A lone tryptophan sits on the strands that form this site on small ribosomal subunit protein bS6 from Chloroflexota. Hydrophobic and charged residues share the sheet, and the chain ends in an acidic tail.

Target: MLIQPAPRIRPYELMVVLDPDLSPEQLDQTIERIKGVITSNGGQIQEVIPWGRRRFCYPIRKKMEGHYVLMRAEMPAPATASLERTLRITEEVLRHLLVRLDED

The binder is an antibody Fv, starting as: VH: QVQLVQSGAEVKKPGASVKVSCKAFGYNFTKRYMHWVRQAPGQGLEWVGWIIPELDIPNYAQKFQGRVTMTRDTSISTAYMELSRLRSDDTAVYYCARSRRTDPEKEIWGQGTMVTVSS VL: DIQMTQSPSSVSASVGDRVTIACRASESVNKNLNWYQQRPGKAPQLLIYAASSLRSGVPSRFSGSGSGTDFTLTINSLQPEDFATYYCQQYRSPTFTFGGGTKLEIK

This is the structural model for those sequences.
């Protein structure tokens, strides 16, 4: 009997800083879209923590603040490339940081 | 092998500024939050703020908003905390600490930097 | 900022005793709570994260419990090295906050 390759599911933390000018509806839609990118690539959302609007010390894309949202998720390592690429081209995302939690 | 090494003790007069450095060794400096925590003599721990070095995004405790600036130089894996308009009650040991919000197993603290503010 | 209240502020105990320290948050932090130990003259060291998970290398006589707003650190069968100050700390909000500390002294 062959041993099936196990998916390399790993824990991640994603922080996104979203455009402060989004309406509440647009903010929710953007969060759900990001969650959808994770789930469509074989991931699972464990926790979503809205950290609220916070001011920057200097402008980021001419904005002085942003909506901070933290997500904990488990996903296959290959899905992270797709997620990173999508976040980079998503206009509503000013910044993001994806960290693998079981890595130094 | 993971280590945080802070700059040496400082003595300052009220009204001055101090800049404490924290050099990181043995890990990817840009991918981890760097926290600053202080402790006045005989007192409890007080969180000052954090910075995300990759994004150059700091966040400060409300008490310090307007007086503290956290920066970094990624080329030398070093974080900085500058506190301005010093008062005698800013006398404390200032620690840097590497942590992640949801996985603190890898949390490492620097040795602390004593900052004394006296006239 | 979320305020963290610890009690008692100090406690005297003997080696072998069981000690319980309480921590209360001003609003729910779910399980986003750390416990730190600080020995005199040393930097704090993380003991427990996520309210109840022991950090690697921490003796099993330490335990944490709670969720939401009320949390407890318990030390069973105190050892001489356990005489220190203990802090709770929440990390649910982006502005992390510590409790005021509990000093554990030898009787």
């Amino acid at each position: 009997m062959l041993i099936q390759p196990a998916p390399r599911i790993r824990p991640y933390e994603l922080m996104v800083v979203l455009d402060p000018d989004l309406s509440p509806e647009q903010l929710d839609q953007t969060i759900e879209r990001i969650k959808g990118v994770i789930t469509s690539n074989g991931g699972q959302i464990q926790e979503v923590i809205p950290w609220g609007r916070r001011r920057f010390c200097y402008p980021i894309r001419k904005k002085m603040e942003g909506h901070y949202v933290l997500m904990r998720a488990e996903m296959p390592a290959p899905a992270t490339a797709s997620l990173e690429r999508t976040l980079r081209i998503t206009e509503e995302v000013l910044r993001h940081l994806l960290v693998r939690l079981d890595e130094d | 092998q993971v280590q945080l090494v802070q700059s040496g003790a400082e003595v300052k007069k009220p009204g001055a500024s101090v800049k404490v450095s924290c050099k990181a060794f043995g890990y990817n400096f840009t991918k981890r939050y760097m926290h600053w925590v202080r402790q006045a003599p005989g007192q409890g721990l007080e969180w000052v703020g954090w910075i995300i070095p990759e994004l150059d995004i700091p966040n400060y405790a409300q008490k310090f908003q307007g007086r503290v600036t956290m920066t970094r130089d990624t080329s030398i894996s070093t974080a900085y905390m500058e506190l301005s308009r010093l008062r005698s009650d800013d006398t404390a040991v200032y620690y840097c600490a590497r942590s992640r919000r949801t996985d603190p197993e890898k949390e490492i603290w620097g040795q602390g930097t004593m900052v004394t503010v006296s006239s | 900022d979320i305020q963290m209240t610890q009690s008692p502020s100090s406690v005297s105990a003997s080696v072998g005793d069981r000690v319980t320290i309480a921590c209360r948050a001003s609003e729910s932090v779910n399980k986003n709570l750390n416990w730190y130990q600080q020995r005199p003259g040393k930097a704090p060291q993380l003991l427990i994260y996520a309210a109840s998970s022991l950090r690697s290398g921490v003796p099993s006589r330490f335990s944490g419990s709670g969720s939401g707003t009320d949390f407890t650190l318990t030390i069973n069968s105190l050892q001489p090295e356990d005489f220190a100050t203990y802090y709770c700390q929440q990390y649910r909000s982006p502005t992390f906050t510590f409790g005021g500390g509990t000093k554990l002294e030898i009787k």

Binder residues carry HC (heavy chain) or LC (light chain), and unprefixed residues are the target's. Numbering is sequential along each chain. All structures and outcomes come from computation, not experiment. Each design changes the incumbent, the best design so far.

## Design 1

HC K106, in CDR-H3, forms a salt bridge with D104, the target's last residue. Is HC K106->R worth synthesizing for tighter binding?

Yes, likely: predicted binding improves, and this becomes the incumbent. Arginine keeps the bridge, lies against E103 and hydrogen-bonds to the D102 backbone, while HC V2, HC Y27 and HC R98 gain contact with D104. Its broader charged group probably holds more of the tail.

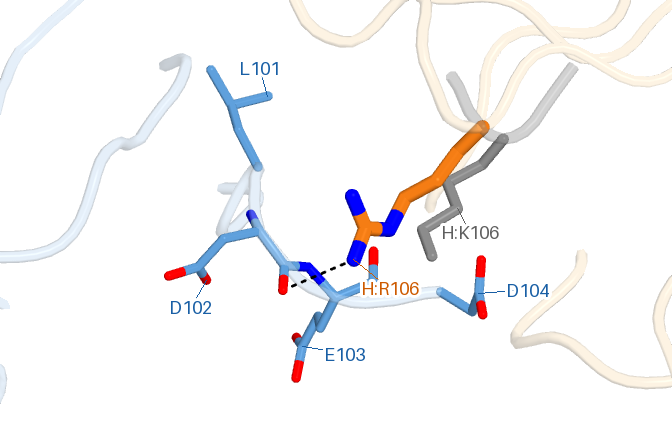
HC K106->R, with the old side chain gray, the new one orange and target residues L101 to D104 blue. These views use one predicted model apiece and draw its polar contacts as dashes; some don't hold up in repeat predictions, and the text doesn't count them.

## Design 2

HC R32, in CDR-H1, hydrogen-bonds to the backbone of E103 and D104. How is binding affected by HC R32->S?

Positively, by a large predicted margin, and the change is carried forward. Serine makes no lasting contact, but HC N28 now pairs backbones with D104, and HC K31 reaches L98 and V99. A small residue may let the loop settle closer.

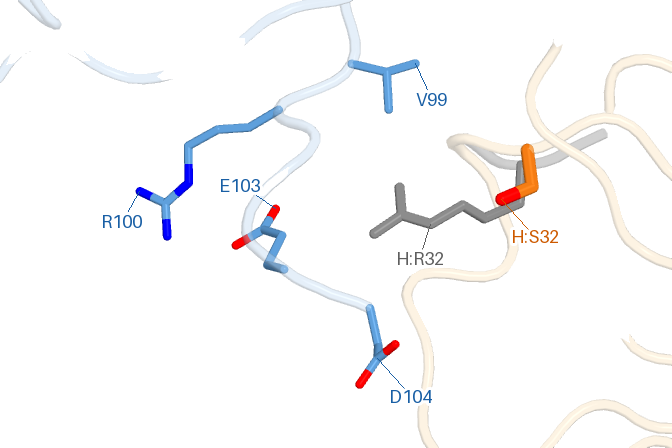
HC R32->S beside target V99, R100, E103 and D104.

## Design 3

LC Y91, in CDR-L3, hydrogen-bonds to W51 through its backbone. What impact does LC Y91->F have on binding strength?

Predicted strength decreases, so the incumbent stays. Phenylalanine loses the W51 bond. Since that bond uses the backbone, the missing hydroxyl presumably acts indirectly, by positioning the loop.

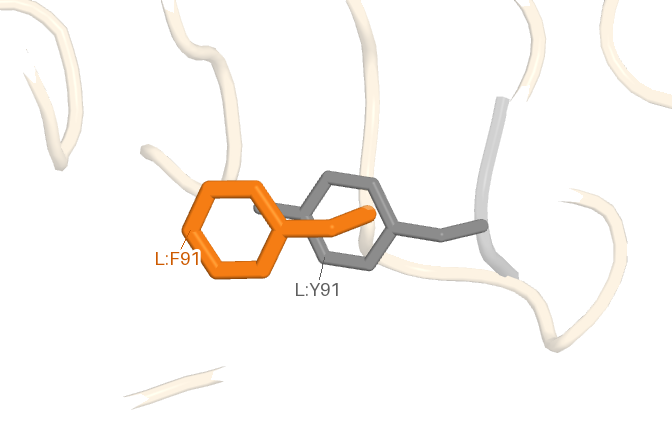
LC Y91->F, with no target residue near enough to draw.

## Design 4

HC R106 pairs with the charge of D104. Is HC R106->N worth making for higher affinity?

No, it is expected to bind far worse. Asparagine still touches D104 but forms no salt bridge, and HC V2, HC Y27 and HC N28 lose that residue. The tail seems to need a long, positive partner here.

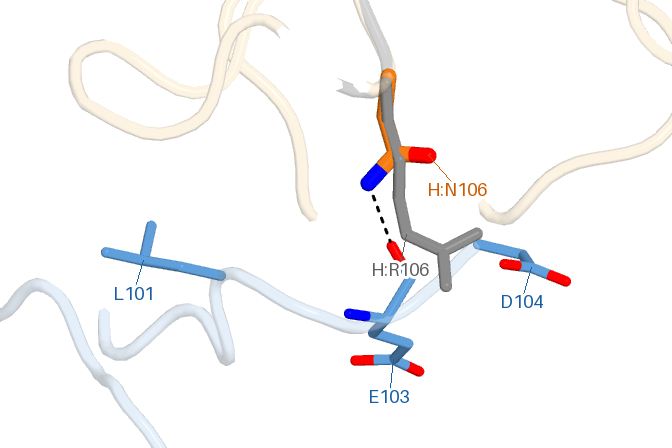
HC R106->N near L101, E103 and D104, with the old binder overlaid on the new pose.

## Design 5

HC R101, in CDR-H3, rests on I49, W51 and L70, and its backbone bonds to E13. How is binding affected by HC R101->Y?

It isn't, really, in the model, and the incumbent stands. Tyrosine makes the same contacts, suggesting that the positive charge is dispensable.

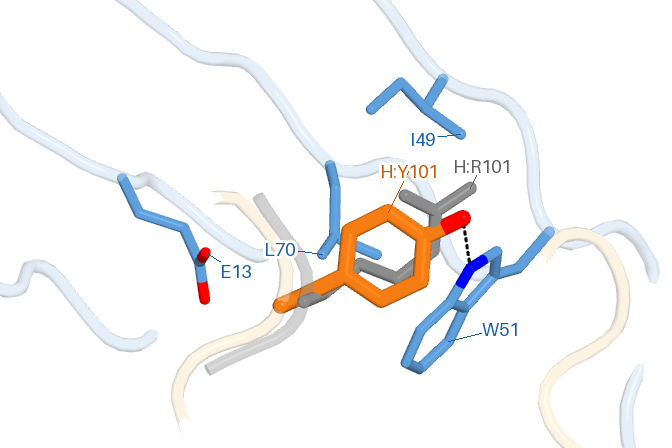
HC R101->Y among E13, I49, W51 and L70.

## Design 6

HC K31, in CDR-H1, bonds to the L98 backbone and leans on V99. What does HC K31->R do to binding strength?

Computed strength falls sharply. Arginine retains the L98 bond but leaves V99, and HC V2 and HC N28 lose D104. The wider tip may fit poorly against this strand.

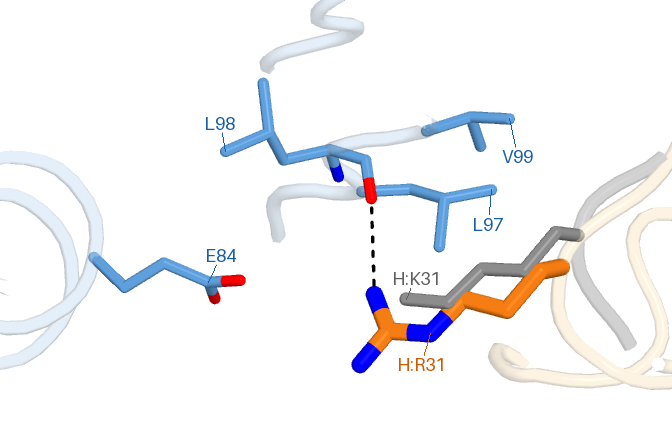
HC K31->R with E84, L97, L98 and V99.

## Design 7

HC Y27, in CDR-H1, lies against D104. Is HC Y27->E worth synthesizing to tighten binding?

No, predicted binding is much weaker. Glutamate only grazes D104, and neighboring tail contacts disappear. Repulsion between the acids is a likely cause, along with loss of the ring.

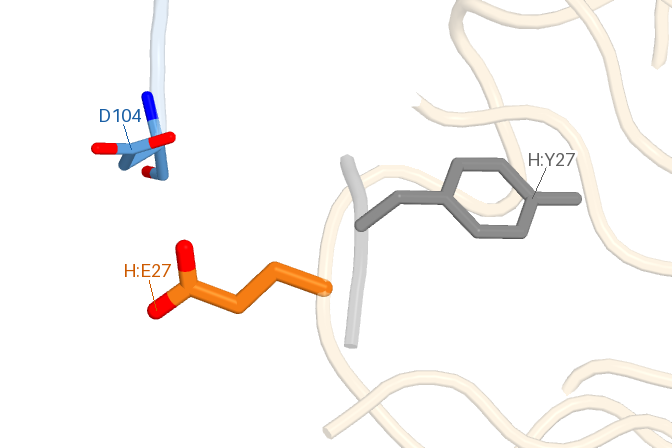
HC Y27->E next to D104.

## Design 8

LC T95, in CDR-L3, just brushes R54. How does binding respond to LC T95->E?

Hardly at all, by prediction, so threonine stays. Glutamate forms a salt bridge with R54, but HC N59 and HC Y60 lose their hydrogen bonds to it. The gain and losses plausibly cancel.

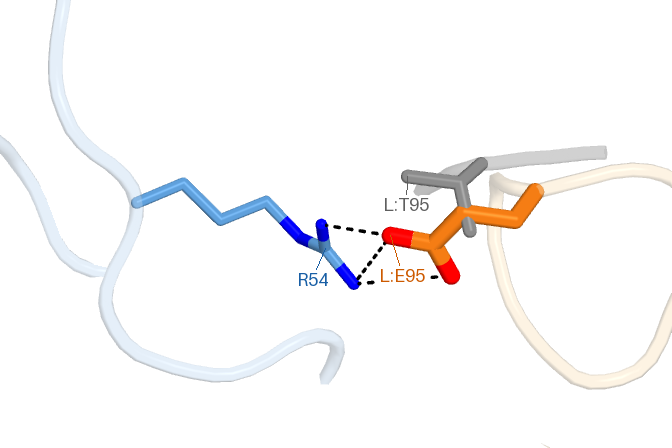
LC T95->E beside R54.

## Design 9

HC R98, in CDR-H3, has only marginal contact with D104. What is the impact of HC R98->K?

Modelled binding strength drops greatly. Lysine makes a salt bridge with D104, yet the bonds from HC N28 to D104 and HC K31 to L98 vanish. The bridge may draw the tail into a poorer position.

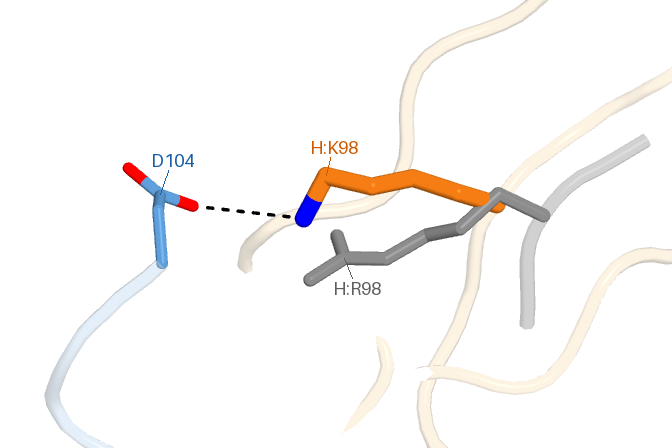
HC R98->K near D104.

## Design 10

LC T95 sits at the edge of contact with R54. Is LC T95->S worth making for tighter binding?

No, it is predicted to bind worse. Serine has no stable contact, and HC Y33 comes away from W51. Threonine's methyl group may help support the loop, though the contacts do not settle this.

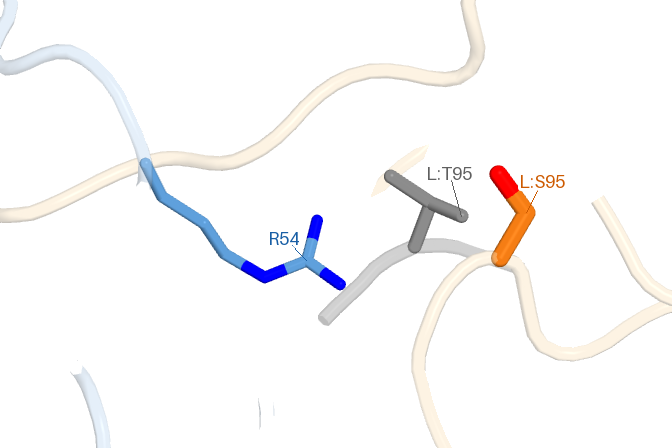
LC T95->S alongside R54.

## Design 11

HC E105, in CDR-H3, has no consistent contact with the target. How is binding affected by HC E105->A?

Negatively, and the computed loss is large. Alanine also stays clear of the target, while HC V2, HC N28 and HC K31 lose contacts. Direct contact cannot explain this; glutamate perhaps organizes the nearby arginines of its own loop.

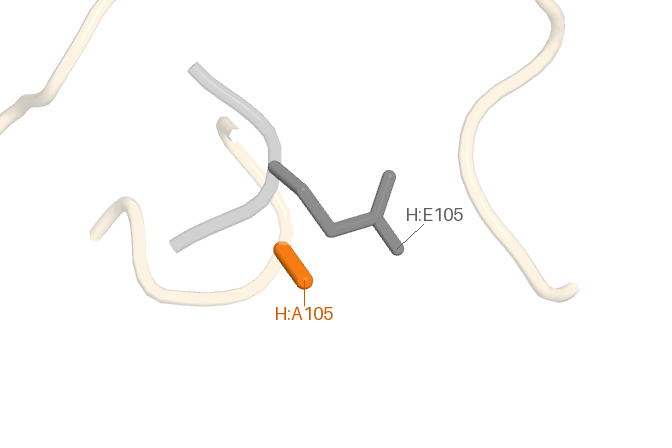
HC E105->A, with the old binder overlaid on the new pose and no target residue within drawing range.

## Design 12

HC R100, in CDR-H3, touches V99 and hydrogen-bonds to the backbone of L101 and E103. What effect does HC R100->W have on binding strength?

Predicted strength decreases steeply. Tryptophan rests on V99 and L101 but makes neither bond. Extra hydrophobic surface apparently cannot replace arginine's hold on the tail backbone.

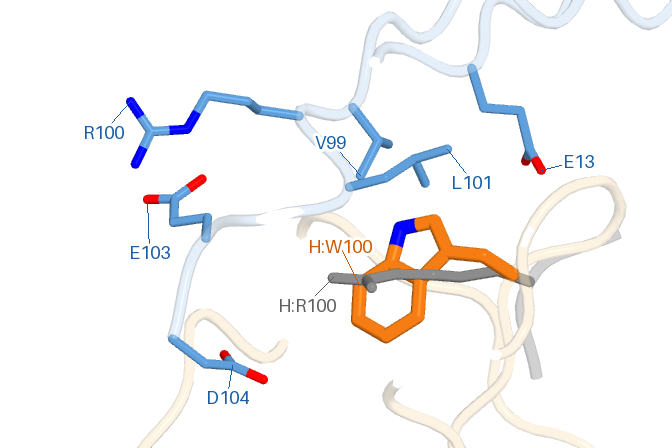
HC R100->W with target E13, V99, R100, L101, E103 and D104.

## Design 13

HC D56, in CDR-H2, bonds to Y58 through its backbone. Does HC D56->W merit synthesis as a tighter binder?

No, weaker binding is expected. Tryptophan lies against Y58, but the hydrogen bond goes, as do some contacts at the tail. Its bulk may shift how the antibody sits.

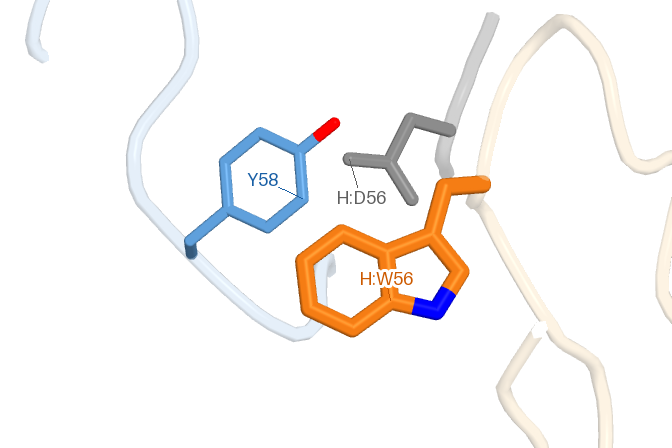
HC D56->W beside Y58.

## Design 14

HC Y33, in CDR-H1, presses against W51. How is binding affected by HC Y33->R?

Very negatively, the model predicts. Arginine trades W51 for a salt bridge with E13, and HC W50 loses Y68. The charge pair probably does not repay the lost aromatic packing.

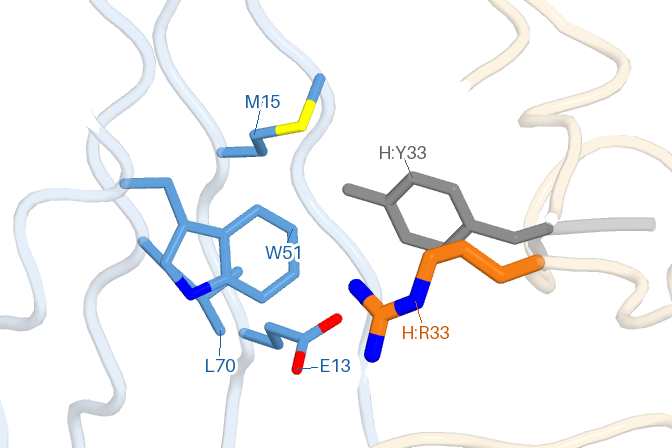
HC Y33->R among E13, M15, W51 and L70.

## Design 15

HC R101 still covers I49, W51 and L70, with its backbone bonded to E13. What impact does HC R101->G have?

Predicted binding strength increases, making this the incumbent. Glycine only skims E13, V99 and L101. However, HC Y33 and HC I52 gain contact with L97, HC R100 lies against E103, and HC T102 covers W51 and L70. Since bulky arginine and tyrosine perform alike, glycine's small size or flexibility probably lets its neighbors fit better.

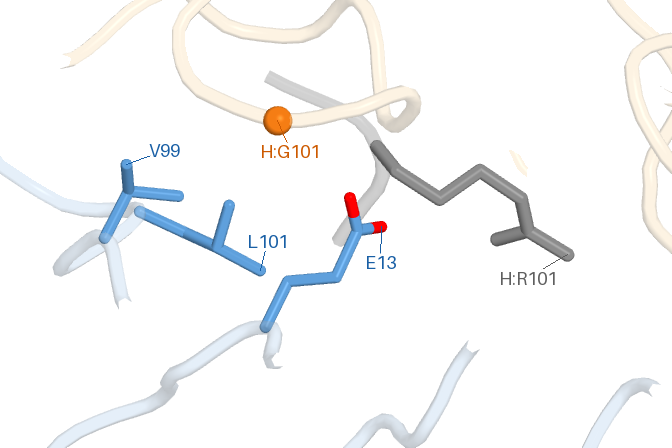
HC R101->G near E13, V99 and L101, with the old binder overlaid on the new pose.

## Design 16

LC T95 still scarcely reaches R54. Is LC T95->P worth synthesizing for higher affinity?

Probably not: computed binding looks unchanged, and the incumbent stays. Proline makes no lasting contact. HC N59 loses its bond to R54 while HC K31 regains L98 and HC R98 bridges to D104, possibly an even exchange.

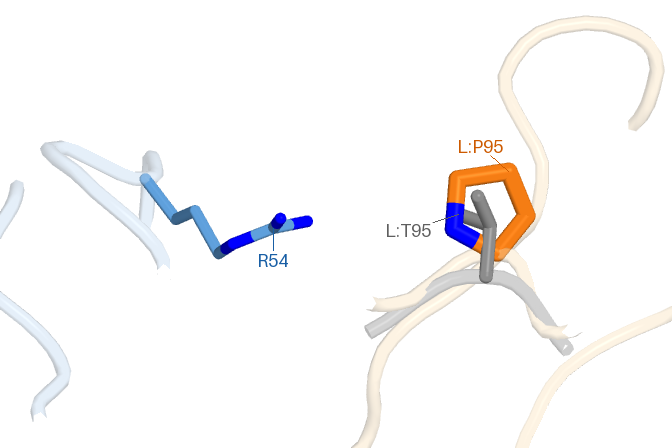
LC T95->P next to R54.

## Design 17

LC R92, in CDR-L3, rests on I49 and bonds to W51 through its backbone. How is binding affected by LC R92->Y?

Not appreciably, in the prediction, so arginine remains. Tyrosine preserves both contacts, and LC N30 adds a bond to E47. Either large side chain seems able to cover I49.

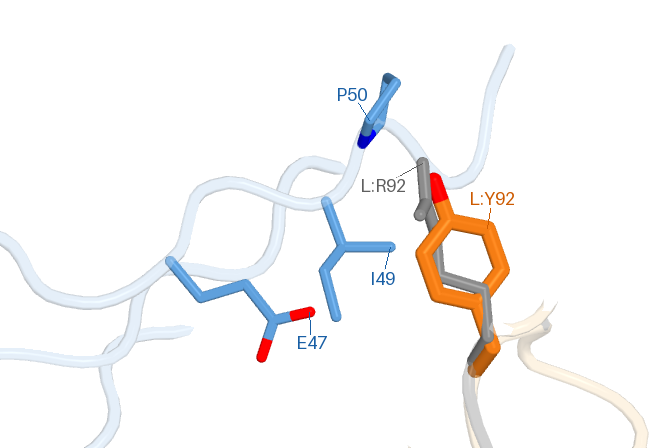
LC R92->Y with E47, I49 and P50.

## The resulting antibody

The best overall is design 15, carrying HC K106->R + HC R32->S + HC R101->G. It is predicted to bind far better than the start, with a confidently modelled interface.

Final sequence: VH: QVQLVQSGAEVKKPGASVKVSCKAFGYNFTKSYMHWVRQAPGQGLEWVGWIIPELDIPNYAQKFQGRVTMTRDTSISTAYMELSRLRSDDTAVYYCARSRGTDPEREIWGQGTMVTVSS VL: DIQMTQSPSSVSASVGDRVTIACRASESVNKNLNWYQQRPGKAPQLLIYAASSLRSGVPSRFSGSGSGTDFTLTINSLQPEDFATYYCQQYRSPTFTFGGGTKLEIK

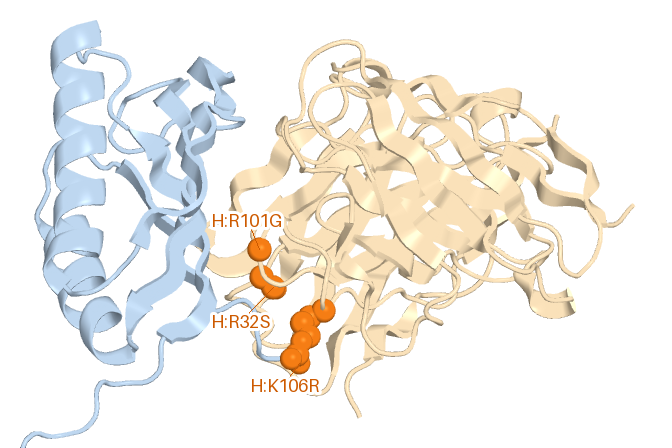
The final complex, with the target pale blue, the binder pale orange and the side chains that differ from the start as orange spheres.

## What this target wants

At the acidic tail, the predictions favor arginine at HC 100 and HC 106, where it offers both positive charge and hydrogen bonding. They also favor keeping HC Y27, HC K31, HC R98 and HC E105, although these make little direct contact in the final model.

On the sheet, the favored design places HC W50 and LC P94 against W51, HC Y33 and HC I52 against L97, and arginine or tyrosine at LC 92 against I49. Polar HC T102 bonds to E13 and R72, and HC N59 to R54, while HC L55 through HC P58 line the loop around Y58. Small residues are preferred at HC 32 and HC 101, apparently because they let their neighbors engage.

The predictions argue against an acid at HC 27, asparagine at HC 106, arginine at HC 33, tryptophan at HC 56 or HC 100, and trimming LC Y91 or LC T95. They also caution against treating lysine and arginine as interchangeable, or valuing a new salt bridge without checking what it displaces.